# Side-chain choices in a minibinder for serine/threonine/tyrosine-interacting protein

The target is human serine/threonine/tyrosine-interacting protein. Its site spans helices and loops, mixing hydrophobic patches with polar and often positively charged side chains.

Target sequence: MEDVKLEFPSLPQCKEDAEEWTYPMRREMQEILPGLFLGPYSSAMKSKLPVLQKHGITHIICIRQNIEANFIKPNFQQLFRYLVLDIADNPVENIIRFFPMTKEFIDGSLQMGGKVLVHGNAGISRSAAFVIAYIMETFGMKYRDAFAYVQERRFCINPNAGFVHQLQEYEAIYLAKLTIQMMSPLQIERSLSVHSGTTGSLKRTHEEEDDFGTMQVATAQNG

Starting 85-residue binder: MTEEERELEAADDKAFLRLLNMLDNPAEVSNDEVDALLADIRKMPPEVQEQFRLVFMSLLYNDAASKPTRSLRRLVRRFAAGFAQ

The predicted pose of the binder on its target:
Amino acid sequence: MEDVKLEFPSLPQCKEDAEEWTYPMRREMQEILPGLFLGPYSSAMKSKLPVLQKHGITHIICIRQNIEANFIKPNFQQLFRYLVLDIADNPVENIIRFFPMTKEFIDGSLQMGGKVLVHGNAGISRSAAFVIAYIMETFGMKYRDAFAYVQERRFCINPNAGFVHQLQEYEAIYLAKLTIQMMSPLQIERSLSVHSGTTGSLKRTHEEEDDFGTMQVATAQNG
Amino acid sequence: MTEEERELEAADDKAFLRLLNMLDNPAEVSNDEVDALLADIRKMPPEVQEQFRLVFMSLLYNDAASKPTRSLRRLVRRFAAGFAQ
Repeated sequence: MEDVKLEFPSLPQCKEDAEEWTYPMRREMQEILPGLFLGPYSSAMKSKLPVLQKHGITHIICIRQNIEANFIKPNFQQLFRYLVLDIADNPVENIIRFFPMTKEFIDGSLQMGGKVLVHGNAGISRSAAFVIAYIMETFGMKYRDAFAYVQERRFCINPNAGFVHQLQEYEAIYLAKLTIQMMSPLQIERSLSVHSGTTGSLKRTHEEEDDFGTMQVATAQNG
Repeated sequence: MTEEERELEAADDKAFLRLLNMLDNPAEVSNDEVDALLADIRKMPPEVQEQFRLVFMSLLYNDAASKPTRSLRRLVRRFAAGFAQ
């Protein structure tokens, strides 16, 4: 990103006197960022409605395979907004394609004053990967630093090796996306003007799209 | 929701909570308790049994990897053998 200066928001203050991790805490959800929680399915079971309401949860990302659907259920669709993802905890599962969707869902909730729980089965691999990805893109963090930040609040996280590799690749992907979004209209226009011999980089330019602002064309529709 | 769907959902939740209790106190769990849970699972449709296997074994392996104790490894082996039947 030689010609573009990316700016990211500051991380929220870490709790200086956070409780030390204990093994039973793996069954609970933990607040990783203000309003963003990471936990296992056991924190989203029907019996946990009082706990979810006490913490002010309004949105839930439920990550499971469809063949797990009888157990890992979106139990509160009448009360909370759900995003349900069909994802195996398998190194060959492609998770990067879902990151724009989960980022938009989390951002939308937090902007409205809501709070989000991200869960899978054990809260160790699938859900952890998505929270890490969110933190990486939101705060401009590399995988190692985002992992350490999340692990500080939920020590048991351990995304599978394929997810780790994809998260490491994701850094370059979101940086490239943000760099293109910050290109000046003049730079975009020059790319179009010289295009007679070169297919334009403009095809990757993004402003104000439905999802997470990916552009299919050179112009933004809204602010 | 149909009455049959509600009954299956309640049974799934009850079995899942039994597993979680076992994983929280594995040294206190007898093989007979594991076998009783497996027997209850075997009364369910085969596709539901496969879902139990996937969800339960994932939790068991994760806990045993995180805190490898003799009692957790015993539970992993007992459940794995029971589902392989």

All structures and binding outcomes here are computational estimates, and none has been measured. Each variant carries substitutions in the best binder so far, called the parent.

## 1. Positions 58 and 67

What word describes the predicted binding consequence of serine 58 to asparagine with lysine 67 to tryptophan?

Decline, and a large one. In the parent, Ser58 in helix 3 grazes target Asn121, and loop residue Lys67 rests against target Tyr23. The variant cannot be placed reliably, so contacts cannot explain the loss.

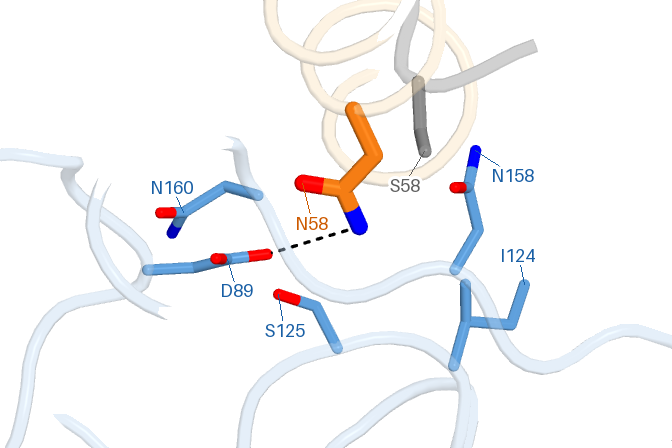
Serine 58 to asparagine, with the parent overlaid on the new pose: old side chain gray, new orange, and target residues including Asp89 and Ile124 blue. In every panel, a dashed line is a polar contact in that particular model; the text goes by what most predictions agree on, which may be fewer bonds.

## 2. Position 51

Can the glutamine 51 to arginine variant out-bind the parent?

No, it is predicted to fall short. Binder Gln51, in helix 3, lies against target Ile67, Asn70 and Phe71 and hydrogen-bonds to Asn70. A longer, charged side chain may fit poorly here, though the variant's pose is uncertain.

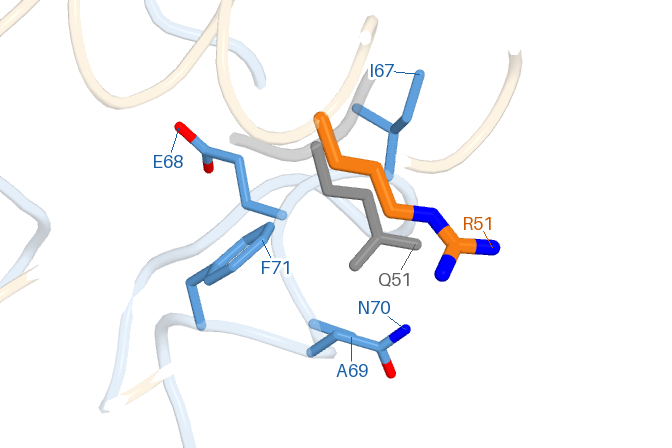
Glutamine 51 to arginine, with target Ile67, Asn70 and Phe71.

## 3. Positions 9, 55 and 56

How are glutamate 9 to tryptophan, valine 55 to isoleucine and phenylalanine 56 to valine expected to affect target engagement?

Much weaker engagement is predicted. The parent's Glu9, in helix 1, pairs with target Lys46. In helix 3, Val55 meets target Glu68 and Phe71, while Phe56 makes no consistent contact. With three substitutions and no dependable pose, the cause remains open.

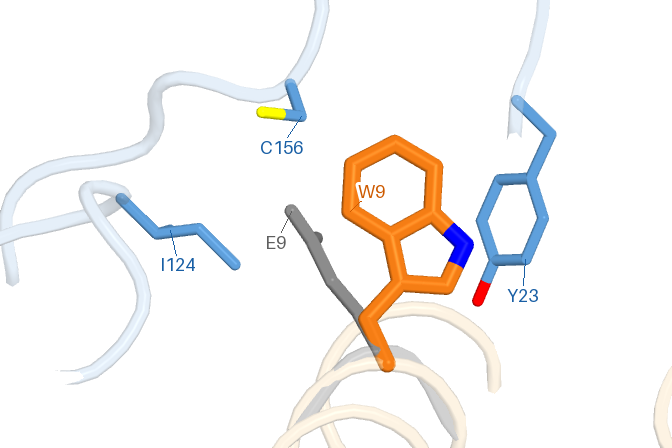
Glutamate 9 to tryptophan, with the parent overlaid on the new pose and target Tyr23, Ile124 and Cys156.

## 4. Positions 12 and 16

What is the computed effect on binding of aspartate 12 to alanine with phenylalanine 16 to tyrosine?

Improvement, by a wide margin. In helix 1, Ala12 still touches target Phe71 but no longer holds a charge against its ring. Binder Tyr16 keeps contact with target Tyr41 and Met45 and adds a hydrogen bond to Asn121. Either substitution could be responsible, and both carry forward.

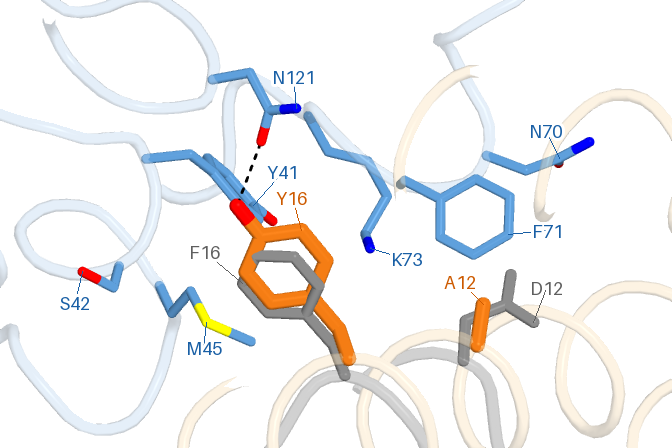
Phenylalanine 16 to tyrosine and aspartate 12 to alanine, with target Tyr41, Met45, Phe71 and Asn121.

## 5. Positions 16, 17 and 67

Can a variant with tyrosine 16 to phenylalanine, leucine 17 to glutamate and lysine 67 to glycine out-bind the parent?

No, its modelled binding is weaker. Binder Phe16 lacks the hydrogen bond to target Asn121, Glu17 sets a charge against the target's hydrophobic Met45, and Gly67 hardly reaches target Tyr23. Each may contribute.

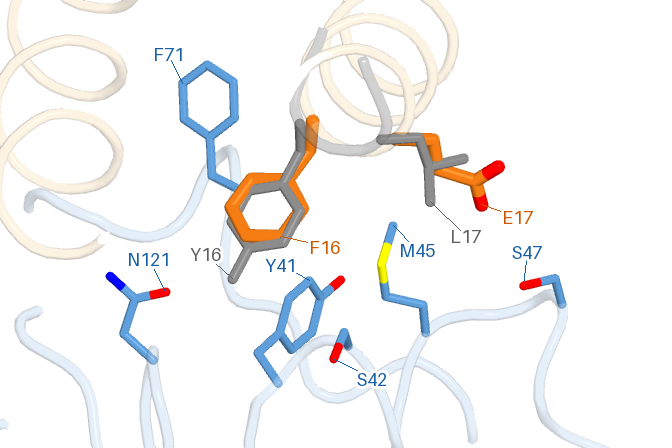
Tyrosine 16 to phenylalanine and leucine 17 to glutamate, with target Tyr41, Met45 and Asn121.

## 6. Position 58

What does serine 58 to aspartate do to target engagement?

Stronger engagement is predicted. Where serine only brushes target Asn121, aspartate hydrogen-bonds to it and forms a salt bridge with target Arg126. These gains appear to outweigh the like charge of nearby target Asp89. This variant becomes the parent.

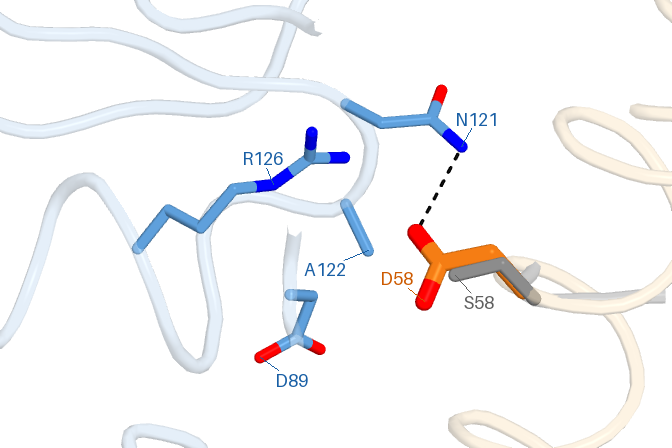
Serine 58 to aspartate, with target Asp89, Asn121 and Arg126.

## 7. Position 51

Which word captures the predicted binding consequence of glutamine 51 to methionine?

Decline. Methionine still lies against target Ile67 and Phe71 but loses the hydrogen bonds to the side chain and backbone of Asn70. Similar size apparently cannot make up for the missing amide.

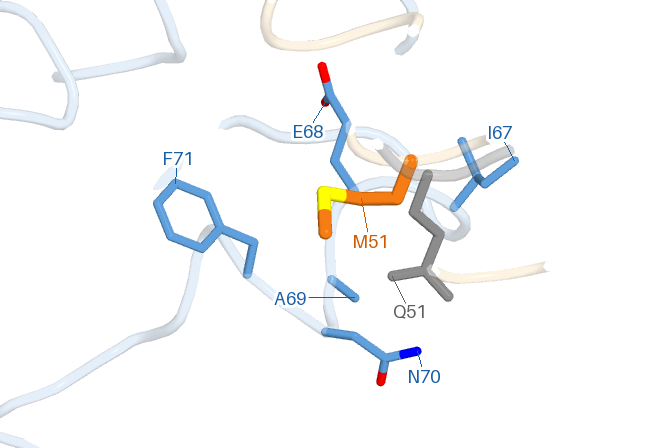
Glutamine 51 to methionine, with target Ile67, Asn70 and Phe71.

## 8. Positions 16, 52 and 55

Can tyrosine 16 to leucine, phenylalanine 52 to alanine and valine 55 to alanine together beat the parent?

Yes, slightly, in the prediction. Binder Leu16 still covers target Tyr41 and Met45, without the hydrogen bond to Asn121. In helix 3, Ala52 retains contact with target Phe71, while Ala55 keeps only its backbone hydrogen bond to target Asn121. These contacts do not explain the gain, although binder Glu9 picks up salt bridges to target Lys46 and Lys73. All three substitutions carry forward.

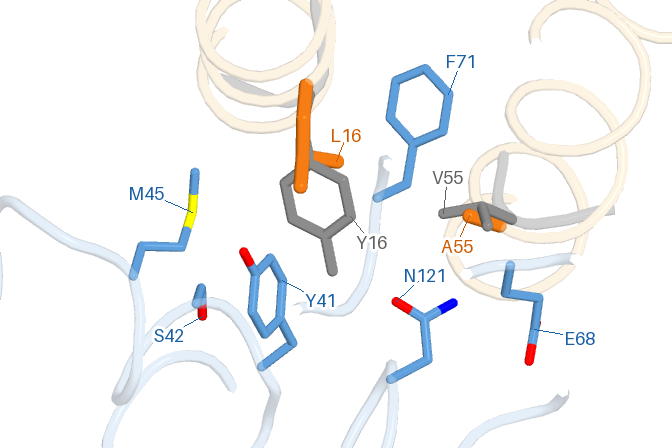
Tyrosine 16 to leucine and valine 55 to alanine, with target Tyr41, Met45, Phe71 and Asn121.

## 9. Position 44

How is methionine 44 to phenylalanine expected to affect engagement?

It probably weakens it. Either side chain at this binder loop position only skims target Phe71, so local contacts offer no explanation. Elsewhere, binder Glu9 and Asp24 lose salt bridges.

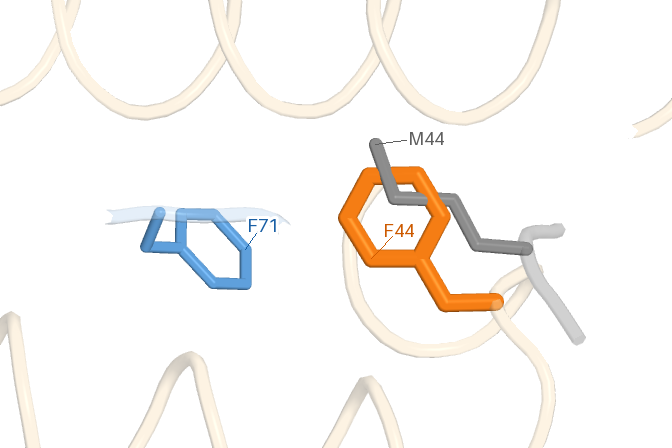
Methionine 44 to phenylalanine, with target Phe71.

## 10. Positions 13, 58 and 62

What word sums up modelled binding after aspartate 13 to tyrosine, aspartate 58 to valine and asparagine 62 to phenylalanine?

Decline, a steep one. In helix 1, Tyr13 trades a salt bridge with target Lys73 for contacts with Met45, Lys46 and the Ser47 backbone. In helix 3, Val58 loses the hydrogen bond to target Asn121, while Phe62 stays against target Ala122 and Ile124. Removing two acidic groups is a plausible cause, though neither loss is tested alone.

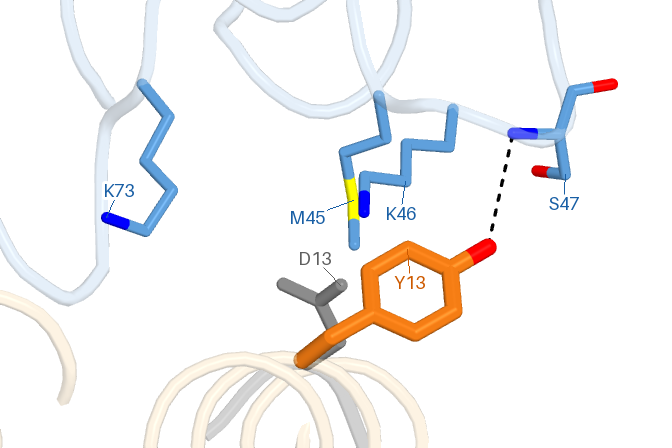
Aspartate 13 to tyrosine, with target Met45, Lys46, Ser47 and Lys73.

## 11. Positions 58 and 81

Can aspartate 58 to glutamate with alanine 81 to glutamate out-bind the parent?

No, the prediction is roughly a tie. Binder Glu58 keeps the hydrogen bond to target Asn121 and pairs with Arg126, a bridge missing from the current parent. It also sits near the target's acidic Glu68 and Asp89, which may cancel the benefit. Position 81, in helix 4, has no lasting target contact in either design.

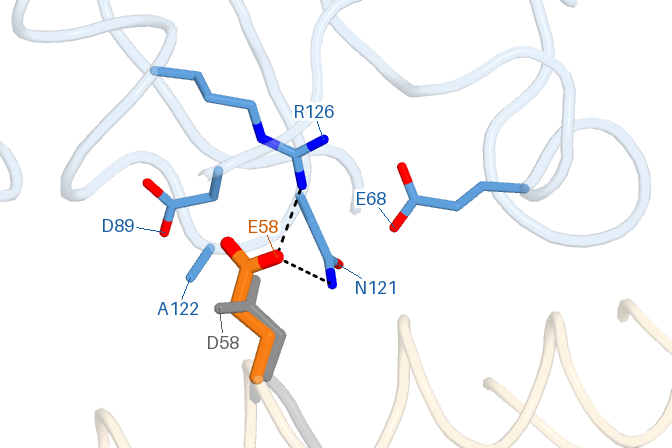
Aspartate 58 to glutamate, with target Glu68, Asp89, Asn121 and Arg126.

## 12. Position 51

What does glutamine 51 to valine mean for engagement?

Far weaker engagement is expected. Valine touches target Ile67, Glu68 and Phe71 but, like methionine, forfeits both hydrogen bonds to Asn70. Its short, branched shape may add to the cost, and binder Leu54 also loses contact with target Ile67.

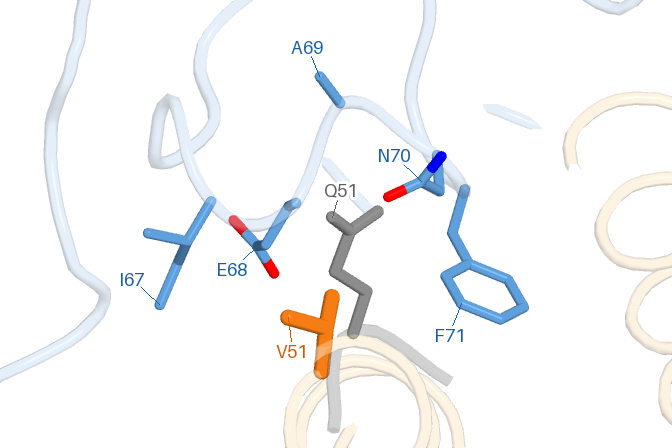
Glutamine 51 to valine, with target Ile67, Glu68, Asn70 and Phe71.

## 13. Positions 62 and 67

What binding change is predicted for asparagine 62 to tyrosine with lysine 67 to asparagine?

Negligible. Binder Tyr62 remains against target Ala122 and Ile124, and its new hydrogen bond to Asp89 brings no evident net gain. Binder Asn67 touches target Tyr23, as lysine does. The parent stays.

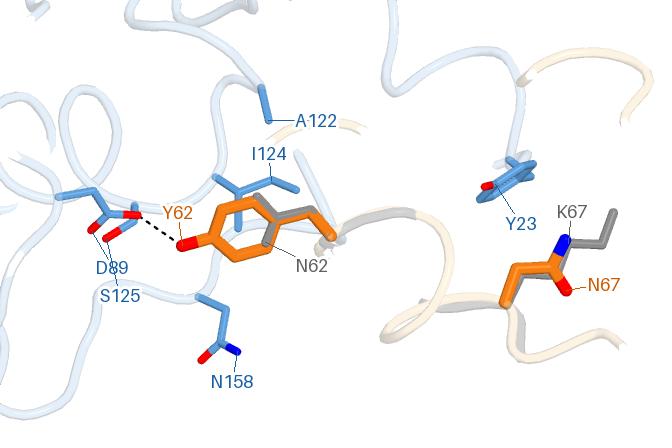
Asparagine 62 to tyrosine and lysine 67 to asparagine, with target Tyr23, Asp89 and Ile124.

## 14. Position 55

Can the alanine 55 to valine variant out-bind the parent?

Yes, it is predicted to. Valine preserves the backbone hydrogen bond to target Asn121 and reaches Glu68, Phe71 and Ile72, probably filling space that alanine leaves empty. This suggests that variant 8 gains despite its Ala55. Valine is kept.

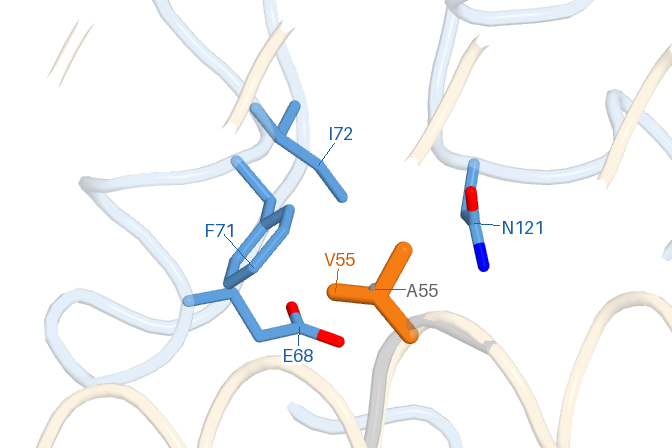
Alanine 55 to valine, with target Glu68, Phe71, Ile72 and Asn121.

## 15. Positions 62 and 66

How do asparagine 62 to lysine and serine 66 to leucine affect predicted engagement?

They probably strengthen it slightly. Binder Lys62 retains contact with target Ala122 and Ile124 and adds a salt bridge to Asp89. At the end of helix 3, Leu66 nestles against target Tyr23 and Cys156, where serine scarcely reaches Tyr23. Either may help, and both are kept.

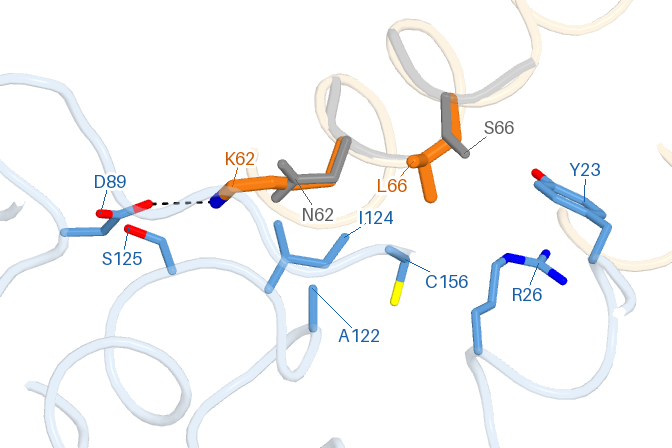
Asparagine 62 to lysine and serine 66 to leucine, with target Tyr23, Asp89 and Cys156.

## 16. Position 44

What, is the computed binding consequence of methionine 44 to isoleucine?

None, or nearly so. Both side chains make only glancing contact with target Phe71, and the parent is retained.

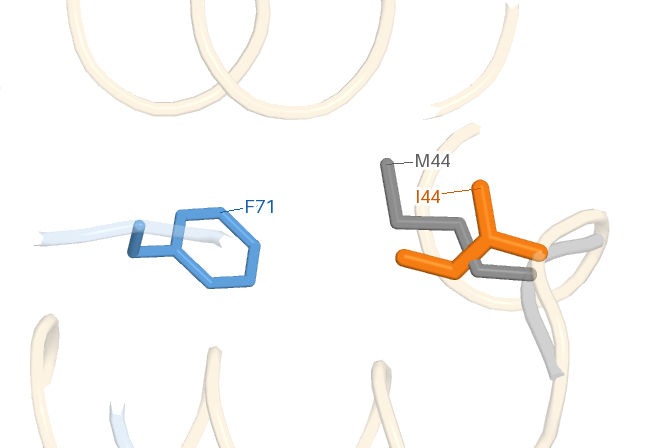
Methionine 44 to isoleucine, with target Phe71.

## What the predictions favor

Variant 15 is the best overall, with far better predicted binding than the start and a confidently modelled interface.

Final sequence: MTEEERELEAAADKALLRLLNMLDNPAEVSNDEVDALLADIRKMPPEVQEQARLVFMDLLYKDAALKPTRSLRRLVRRFAAGFAQ

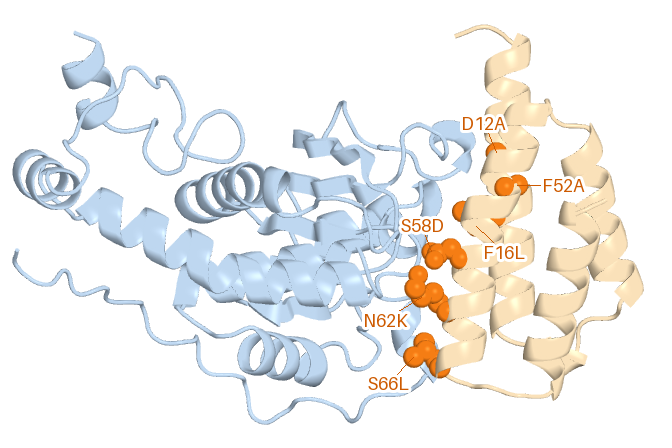
The final complex, with the target pale blue, the binder pale orange and side chains that differ from the start as orange spheres.

The clearest preferences lie in binder helix 3. The predictions favor glutamine at 51 to hydrogen-bond with target Asn70, valine at 55 to fill the space beside target Phe71 and Ile72, and an acidic side chain at 58 facing target Asn121 and Arg126.

Combined substitutions give more tentative support to alanine at 12 against target Phe71, leucine or tyrosine at 16 and leucine at 17 over target Met45, lysine at 62 near target Asp89, and leucine at 66 against target Tyr23. The binder's acidic residues at 9, 13, 24 and 63 complement the target's lysines and arginines, though none is varied alone.

The predictions argue against arginine, methionine or valine at 51, alanine at 55 and phenylalanine at 44. Less directly, they discourage placing a charge against target Met45 or replacing the binder's interface acids with hydrophobic side chains.